# Interface preferences of a minibinder against a MafI family immunity protein

The starting design was a helical minibinder of 63 residues, which lay with its first helix against a MafI family immunity protein from Enterobacterales.

Target sequence: MRSEIDYSEIREAILSLLSVYSEIIEADTYSAVMHYLQHGEYEMAFEGLLIDLINAKFEKQKINIDYYLSLGQVLGLDKNTVFNPNFWNDFVNYLYK

Starting binder sequence: MKTYDELTREEFKAVAKAEYAVRKGLELKEYLEQVLTKEEMKFLLKDFPVNEEIDEVIEELVK

In silico complex, binder last:
């Protein structure tokens, strides 16, 4: 069961990813994610960031995998995405390979 | 022409998909056809032209 959405928690979780992986995040990715956050588009920020992190082969052991999976589900990204129709499959596969 | 602050959430997503395609250097026709609806394409052409290359592709797709 998903809990009620806490967007302040989701914002902080996204900012944490930006901080933890700052050395591999491209400037264009950072700018796009911040732009989405400024407009309250947390789904787009999460999806866009994780697409780019996966492509950069980020070290997933630095984060709580189950926690970020649950955030994606709370955001509905297991059902509908903005940028990549296959995002959820790519995300789950990356985290559990 | 609208600004970002004048966009609905759905309009913001449509703009973001077009900008994403450009930023990532994707196959524009294939990508945009996959992720944009005809209504989103009409919005982009009328109210938020992205650039000439994107607009030309969108014009082909809405025919």
């Amino acid at each position: 069961m998903r809990s009620e959405i806490d967007y302040s928690e989701i914002r902080e979780a996204i900012l944490s990813l930006l901080s933890v992986y700052s050395e591999i995040i491209e400037a264009d990715t950072y700018s796009a994610v911040m732009h989405y956050l400024q407009h309250g588009e947390y789904e787009m920020a999460f999806e866009g960031l994780l697409i780019d992190l996966i492509n950069a082969k980020f070290e997933k052991q630095k984060i709580n995998i189950d926690y970020y999976l649950s955030l994606g589900q709370v955001l509905g990204l297991d059902k509908n995405t903005v940028f990549n129709p296959n995002f959820w499959n790519d995300f789950v596969n990356y985290l559990y390979k | 022409m609208k600004t970002y602050d004048e966009l609905t959430r759905e309009e913001f997503k449509a703009v973001a998909k077009a900008e994403y395609a450009v930023r990532k250097g994707l196959e524009l026709k294939e990508y945009l056809e996959q992720v944009l609806t005809k209504e989103e394409m009409k919005f982009l052409l009328k109210d938020f032209p992205v650039n000439e290359e994107i607009d030309e592709v969108i014009e082909e797709l809405v025919k």

Binder Phe12 sat among target His35, Tyr36, His39, Glu41 and Met44. Binder Tyr4 also met target His35, and binder Ala16 met target Tyr36 and Phe83. In a target loop, Val82 received binder Lys13 and Lys17, while Phe83 received binder Tyr20 and hydrogen-bonded through its backbone to binder Tyr31. Salt bridges joined binder Arg9 to target Glu41 and Glu43, and binder Lys24 to target Asp52.

All structures and outcomes here were computed, not measured, with designs judged at their predicted interfaces. Each variant introduced swaps into the best binder so far, called the template.

## 1. Tyr4Phe + Ala16Ile + Tyr20Ile + Val35Ile

This variant scored far below the starting design and could not be placed reliably on the target. A branched side chain at binder position 16 may have crowded target Tyr36 and Phe83, while position 20 lost the ring that had met Phe83.

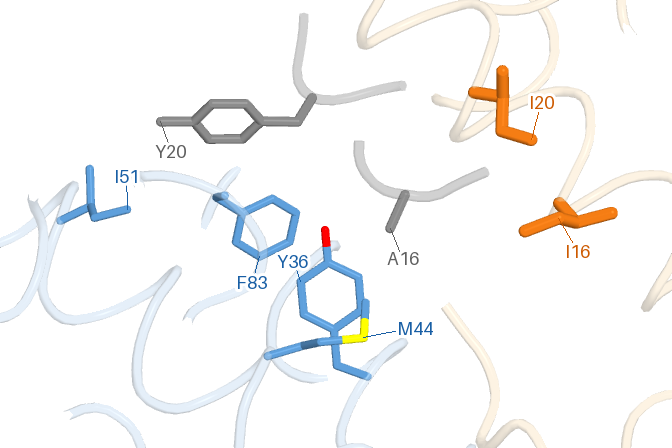
Ala16Ile and Tyr20Ile laid onto the template's pose, with old side chains gray, new ones orange, and target Tyr36, Met44, Ile51 and Phe83 blue. In every panel, a dashed line is a polar contact in that particular model; the text follows the consensus of the predictions, so the two can differ.

## 2. Tyr4Met + Phe12Arg + Ile54Phe + Glu59Lys

Predicted affinity decreased sharply, and no dependable binding mode emerged. Binder Phe12 had been surrounded by target rings and a methionine, a setting probably ill suited to a flexible, charged arginine, although the other swaps may have contributed.

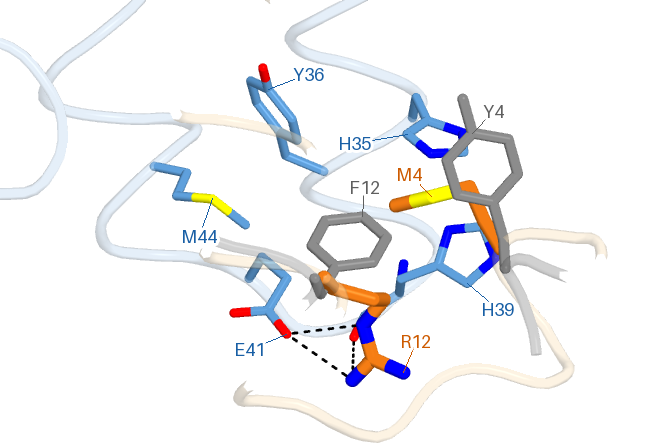
Phe12Arg and Tyr4Met beside target His35, Tyr36, His39, Glu41 and Met44.

## 3. Phe12Leu + Lys17Glu

The pair underperformed badly in silico, leaving the binder's placement uncertain. Leucine kept binder position 12 hydrophobic but lacked a flat aromatic face. Glutamate shortened the side chain that had rested against target Val82 and brought negative charge toward an acidic target. Either could explain the loss.

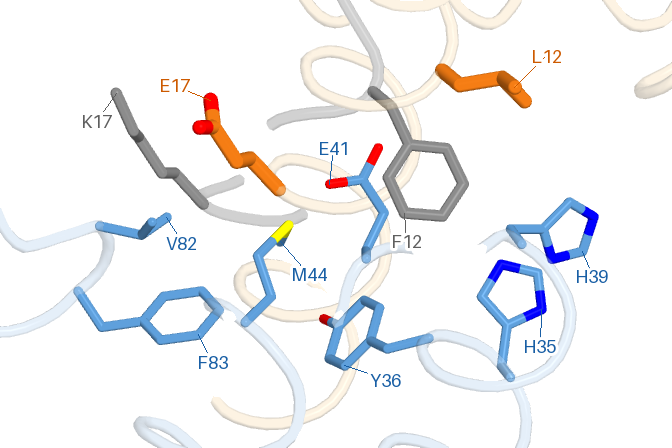
Phe12Leu and Lys17Glu with target residues including His35, Tyr36, Val82 and Phe83.

## 4. Asp5Gln + Gln34Leu

Predicted affinity increased, and this variant became the template. Binder Gln34 had only grazed target Pro85, whereas leucine settled against it, a plausible gain from pairing nonpolar surfaces. Binder position 5 gave up a marginal contact with target His39, and binder Lys13 gained a salt bridge to target Glu43. Neither swap was tested alone.

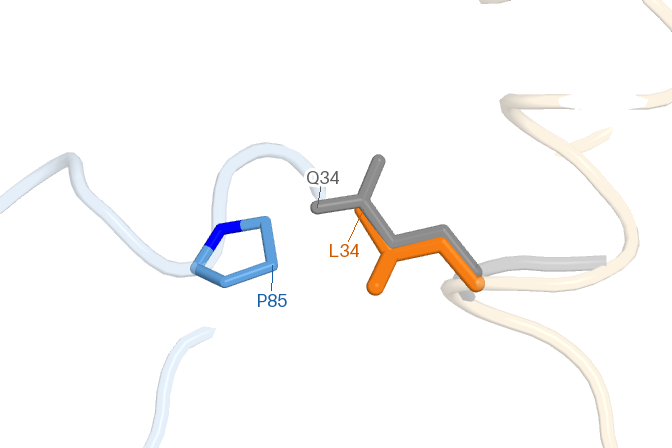
Gln34Leu next to target Pro85.

## 5. Tyr4Arg + Lys24Glu + Leu34Phe

This variant was expected to be a much weaker binder, and its position on the target was unresolved. Reversing the charge of binder Lys24 presumably turned its salt bridge with target Asp52 into a repulsion. The side chains facing target His35 and Pro85 also changed, so the cause remained open.

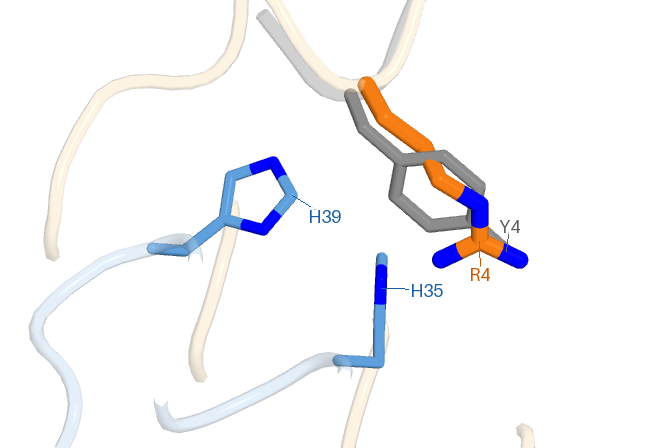
Tyr4Arg laid onto the template's pose, near target His35 and His39.

## 6. Phe12Tyr + Leu34Trp + Val35Ile + Leu36Phe

The combination outperformed the template in silico and was carried forward. Binder Tyr12 retained most of the phenylalanine's contacts, losing target Met44 but adding hydrogen bonding to target His35, including its backbone. Where leucine had reached only target Pro85, the broad indole of binder Trp34 covered Val82, Phe83, Asn84 and Pro85. Binder Ile35 closed against target Phe83, while Phe36 made no lasting contact.

Elsewhere, binder Ala16 exchanged target Phe83 for Met44, and binder Lys13 and Arg23 lost salt bridges to target Glu43 and Asp52, respectively. The new hydrogen bonding and loop coverage probably outweighed these losses.

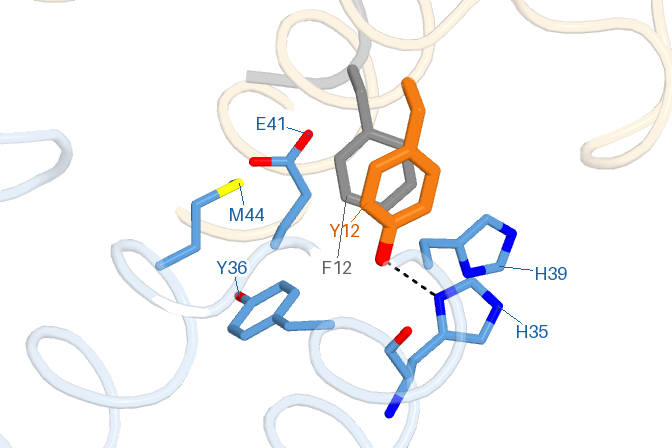
Phe12Tyr among target His35, Tyr36, His39, Glu41 and Met44.

## 7. Arg9His + Tyr12Phe + Lys17Glu

A large decrease in predicted affinity followed, with no trustworthy model of the complex. The swaps removed the arginine paired with target Glu41 and Glu43 and the hydroxyl near target His35. Phenylalanine had served in earlier templates, whereas Lys17Glu had now accompanied two losses, making it a suspect.

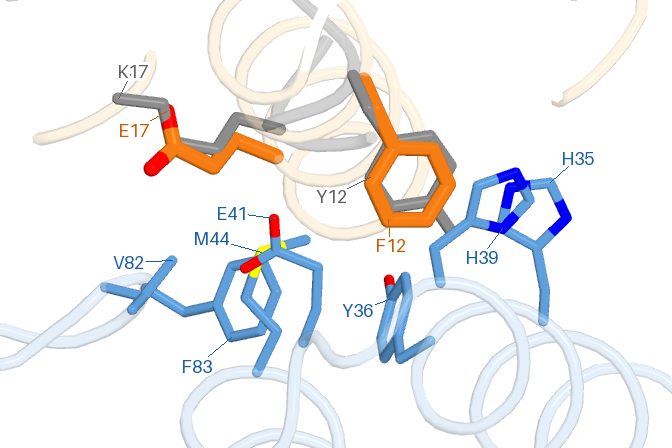
Tyr12Phe and Lys17Glu with target residues including His35, His39, Val82 and Phe83.

## 8. Tyr12Leu + Lys13Val + Arg23Tyr

These swaps scored far below the template and gave no reliable placement. Binder position 12 again lost its ring, and valine was probably too short to replace binder Lys13 against target Glu41 and Met44. Binder Arg23 had only brushed target Asp28, Ala32 and Tyr36.

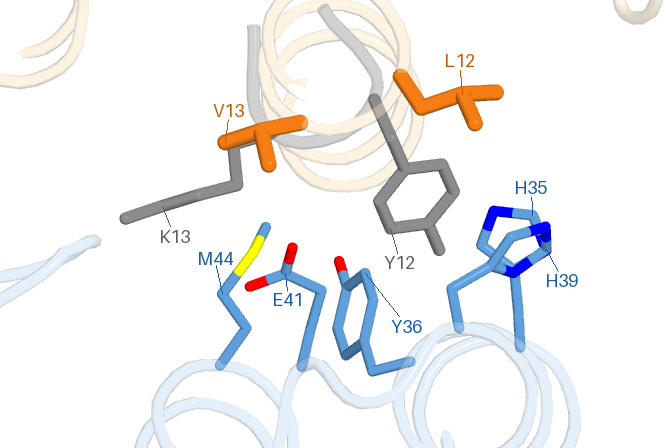
Tyr12Leu and Lys13Val facing target His35, Tyr36, His39, Glu41 and Met44.

## 9. Arg9His + Lys17Phe + Ile35Arg

The variant underperformed by a wide margin in silico, and its contacts could not be assigned. Arginine put a charge where binder Ile35 had met the nonpolar ring of target Phe83, a likely mismatch. Replacing the partners of target Glu41, Glu43 and Val82 may also have mattered.

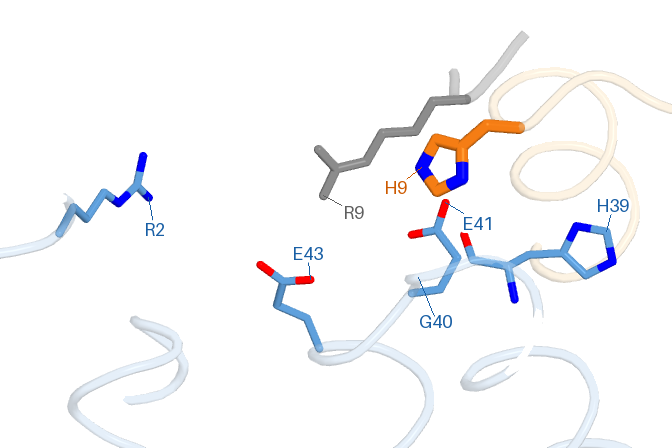
Arg9His near target Arg2, His39, Gly40, Glu41 and Glu43.

## 10. Tyr4His + Arg9Glu + Lys17Met + Arg23Met

Predicted affinity decreased steeply, without a credible bound arrangement. Binder position 9 could no longer form salt bridges with target Glu41 and Glu43, but that change was not isolated. Removing three positive side chains together may have suited the acidic surface poorly.

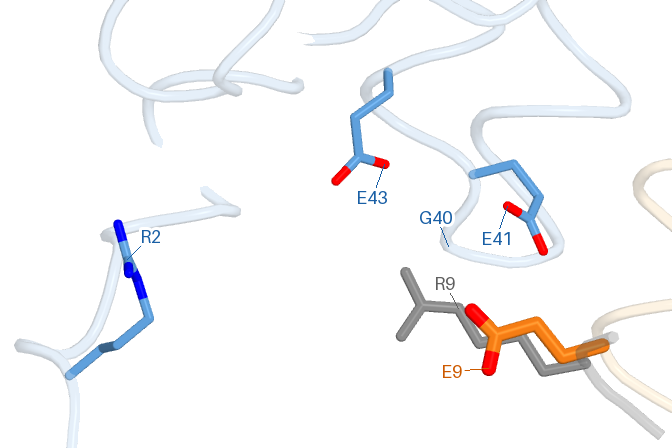
Arg9Glu near target Arg2, Gly40, Glu41 and Glu43.

## 11. Ile54Leu + Glu56Lys + Val62Ile

This variant scored above the template and replaced it. All three positions lay in the binder's fourth helix and made no persistent target contact before or after. The contacts therefore did not explain the gain; effects on helix packing or overall charge were possible.

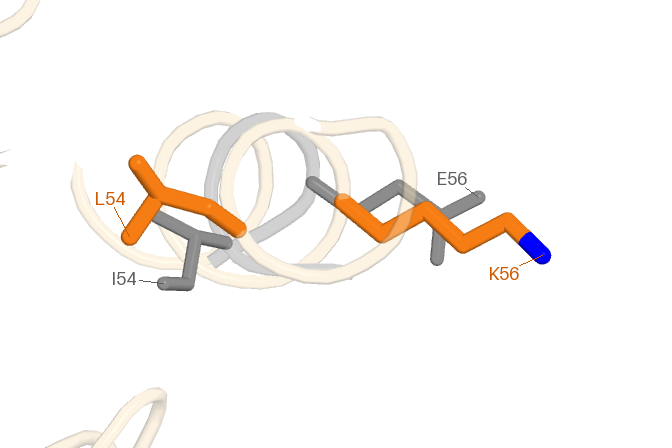
Ile54Leu and Glu56Lys, with no target residue close enough to be drawn.

## 12. Tyr4Met + Tyr20Trp + Lys24Ser + Trp34Gln

A much weaker binder was predicted, with its orientation in doubt. Serine could not reproduce the salt bridge to target Asp52, and glutamine lacked the indole that had covered target Val82 to Pro85. Any benefit from a larger ring beside target Phe83 evidently failed to compensate.

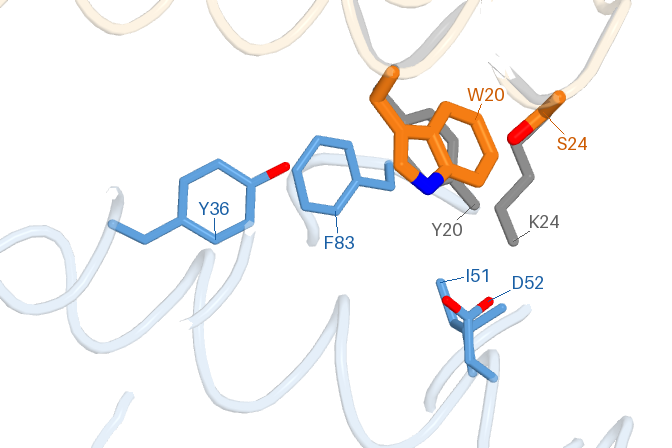
Tyr20Trp and Lys24Ser laid onto the template's pose, with target Tyr36, Ile51, Asp52 and Phe83.

## 13. Arg9Asp + Tyr12Trp + Leu28Asn

Predicted affinity increased, and all three swaps entered the template. Binder Trp12 remained against target His35, Tyr36, His39 and Glu41, but hydrogen-bonded to His39 instead of His35. Binder Asp9 lost the arginine's salt bridges and only skimmed target Glu41, while Asn28 stayed outside the interface.

Binder Lys13 gained target Val82, whereas binder Tyr4 and Ala16 lost their packing against target His35 and Tyr36, respectively. The larger ring may have filled its site better, and the salt bridges from position 9 were dispensable in this setting.

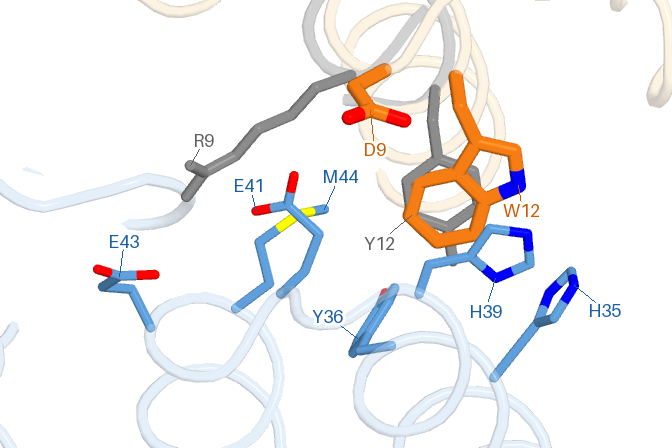
Tyr12Trp and Arg9Asp with target residues including His35, His39, Glu41 and Glu43.

## 14. Lys24Arg + Trp34Leu

The pair scored far below the template. Binder Arg24 preserved the salt bridge to target Asp52, and binder Arg23 gained one too. Leucine, however, reached only target Pro85, giving up Val82, Phe83 and Asn84, and binder Lys13 lost its packing against target Glu41. Reduced loop coverage was the likeliest cause.

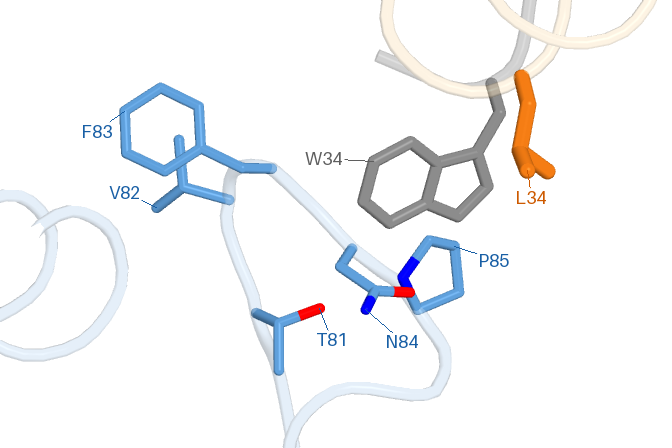
Trp34Leu beside target Thr81, Val82, Phe83, Asn84 and Pro85.

## 15. Lys17Tyr + Arg23Asn + Ile35Val

This variant markedly underperformed in silico. Binder Tyr17 reached target Met44 and Phe83 as well as Val82, but binder Asn23 scarcely met target Asp28, where arginine had rested, and binder Val35 lost the isoleucine's faint loop contacts. Binder Lys13 and Tyr31 also lost packing against target Val82 and Phe83, respectively, suggesting that the tyrosine gained ground at its neighbours' expense.

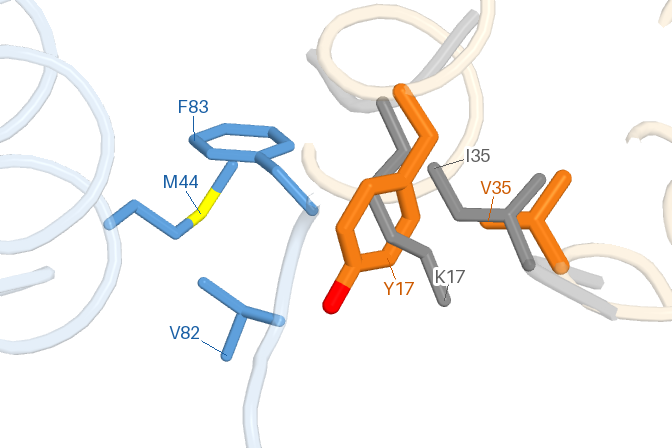
Lys17Tyr and Ile35Val with target Met44, Val82 and Phe83.

## 16. Trp12Phe + Lys13Arg + Tyr31Arg

Predicted affinity decreased greatly. Binder Phe12 lost target Tyr36 and the hydrogen bond to His39. Binder Arg13 formed a salt bridge with target Glu41 but left Met44 and Val82, and binder Arg31 kept the backbone hydrogen bond to target Phe83 without the packing. Renewed contacts from binder Tyr4 and Ala16 apparently did not offset these losses.

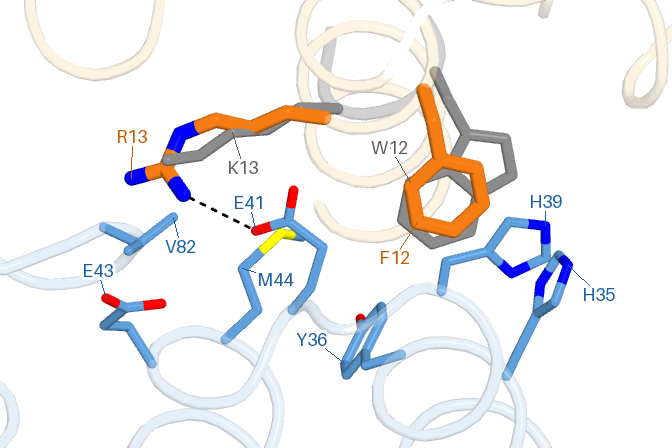
Trp12Phe and Lys13Arg with target residues including Tyr36, His39, Glu41, Met44 and Val82.

## The resulting design and the target's preferences

Variant 13 was the best overall, with a confidently modelled interface and a predicted affinity far above that of the start. It carried Asp5Gln + Arg9Asp + Phe12Trp + Leu28Asn + Gln34Trp + Val35Ile + Leu36Phe + Ile54Leu + Glu56Lys + Val62Ile.

Final binder sequence: MKTYQELTDEEWKAVAKAEYAVRKGLENKEYLEWIFTKEEMKFLLKDFPVNEELDKVIEELIK

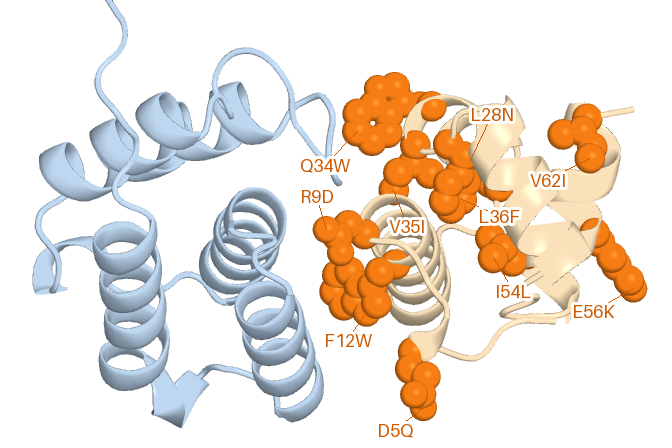
The final complex, with the target pale blue, the binder pale orange, and side chains that differ from the start as orange spheres.

The predictions favored two large aromatic anchors. Binder position 12 did best with a ring able to donate a hydrogen bond, tyrosine or tryptophan, among target His35, Tyr36, His39 and Glu41. Binder position 34 did best with tryptophan across target Val82 to Pro85, supported by binder Tyr20 and Tyr31 against target Phe83. Long, positive binder side chains completed the interface: Lys13 along target Glu41, Met44 and Val82, Lys17 on target Val82, Arg23 on target Asp28, and Lys24 paired with target Asp52.

The predictions disfavored variants with leucine or arginine at binder position 12, a smaller replacement for Trp34, or arginine at positions 31 or 35. Every variant that altered binder Tyr4, Lys13, Lys17, Tyr20, Arg23 or Lys24 also scored far lower, although swaps always came in groups and individual effects remained inferences. Overall, the predictions favored preserving aromatic coverage of the target's helix and loop over adding salt bridges.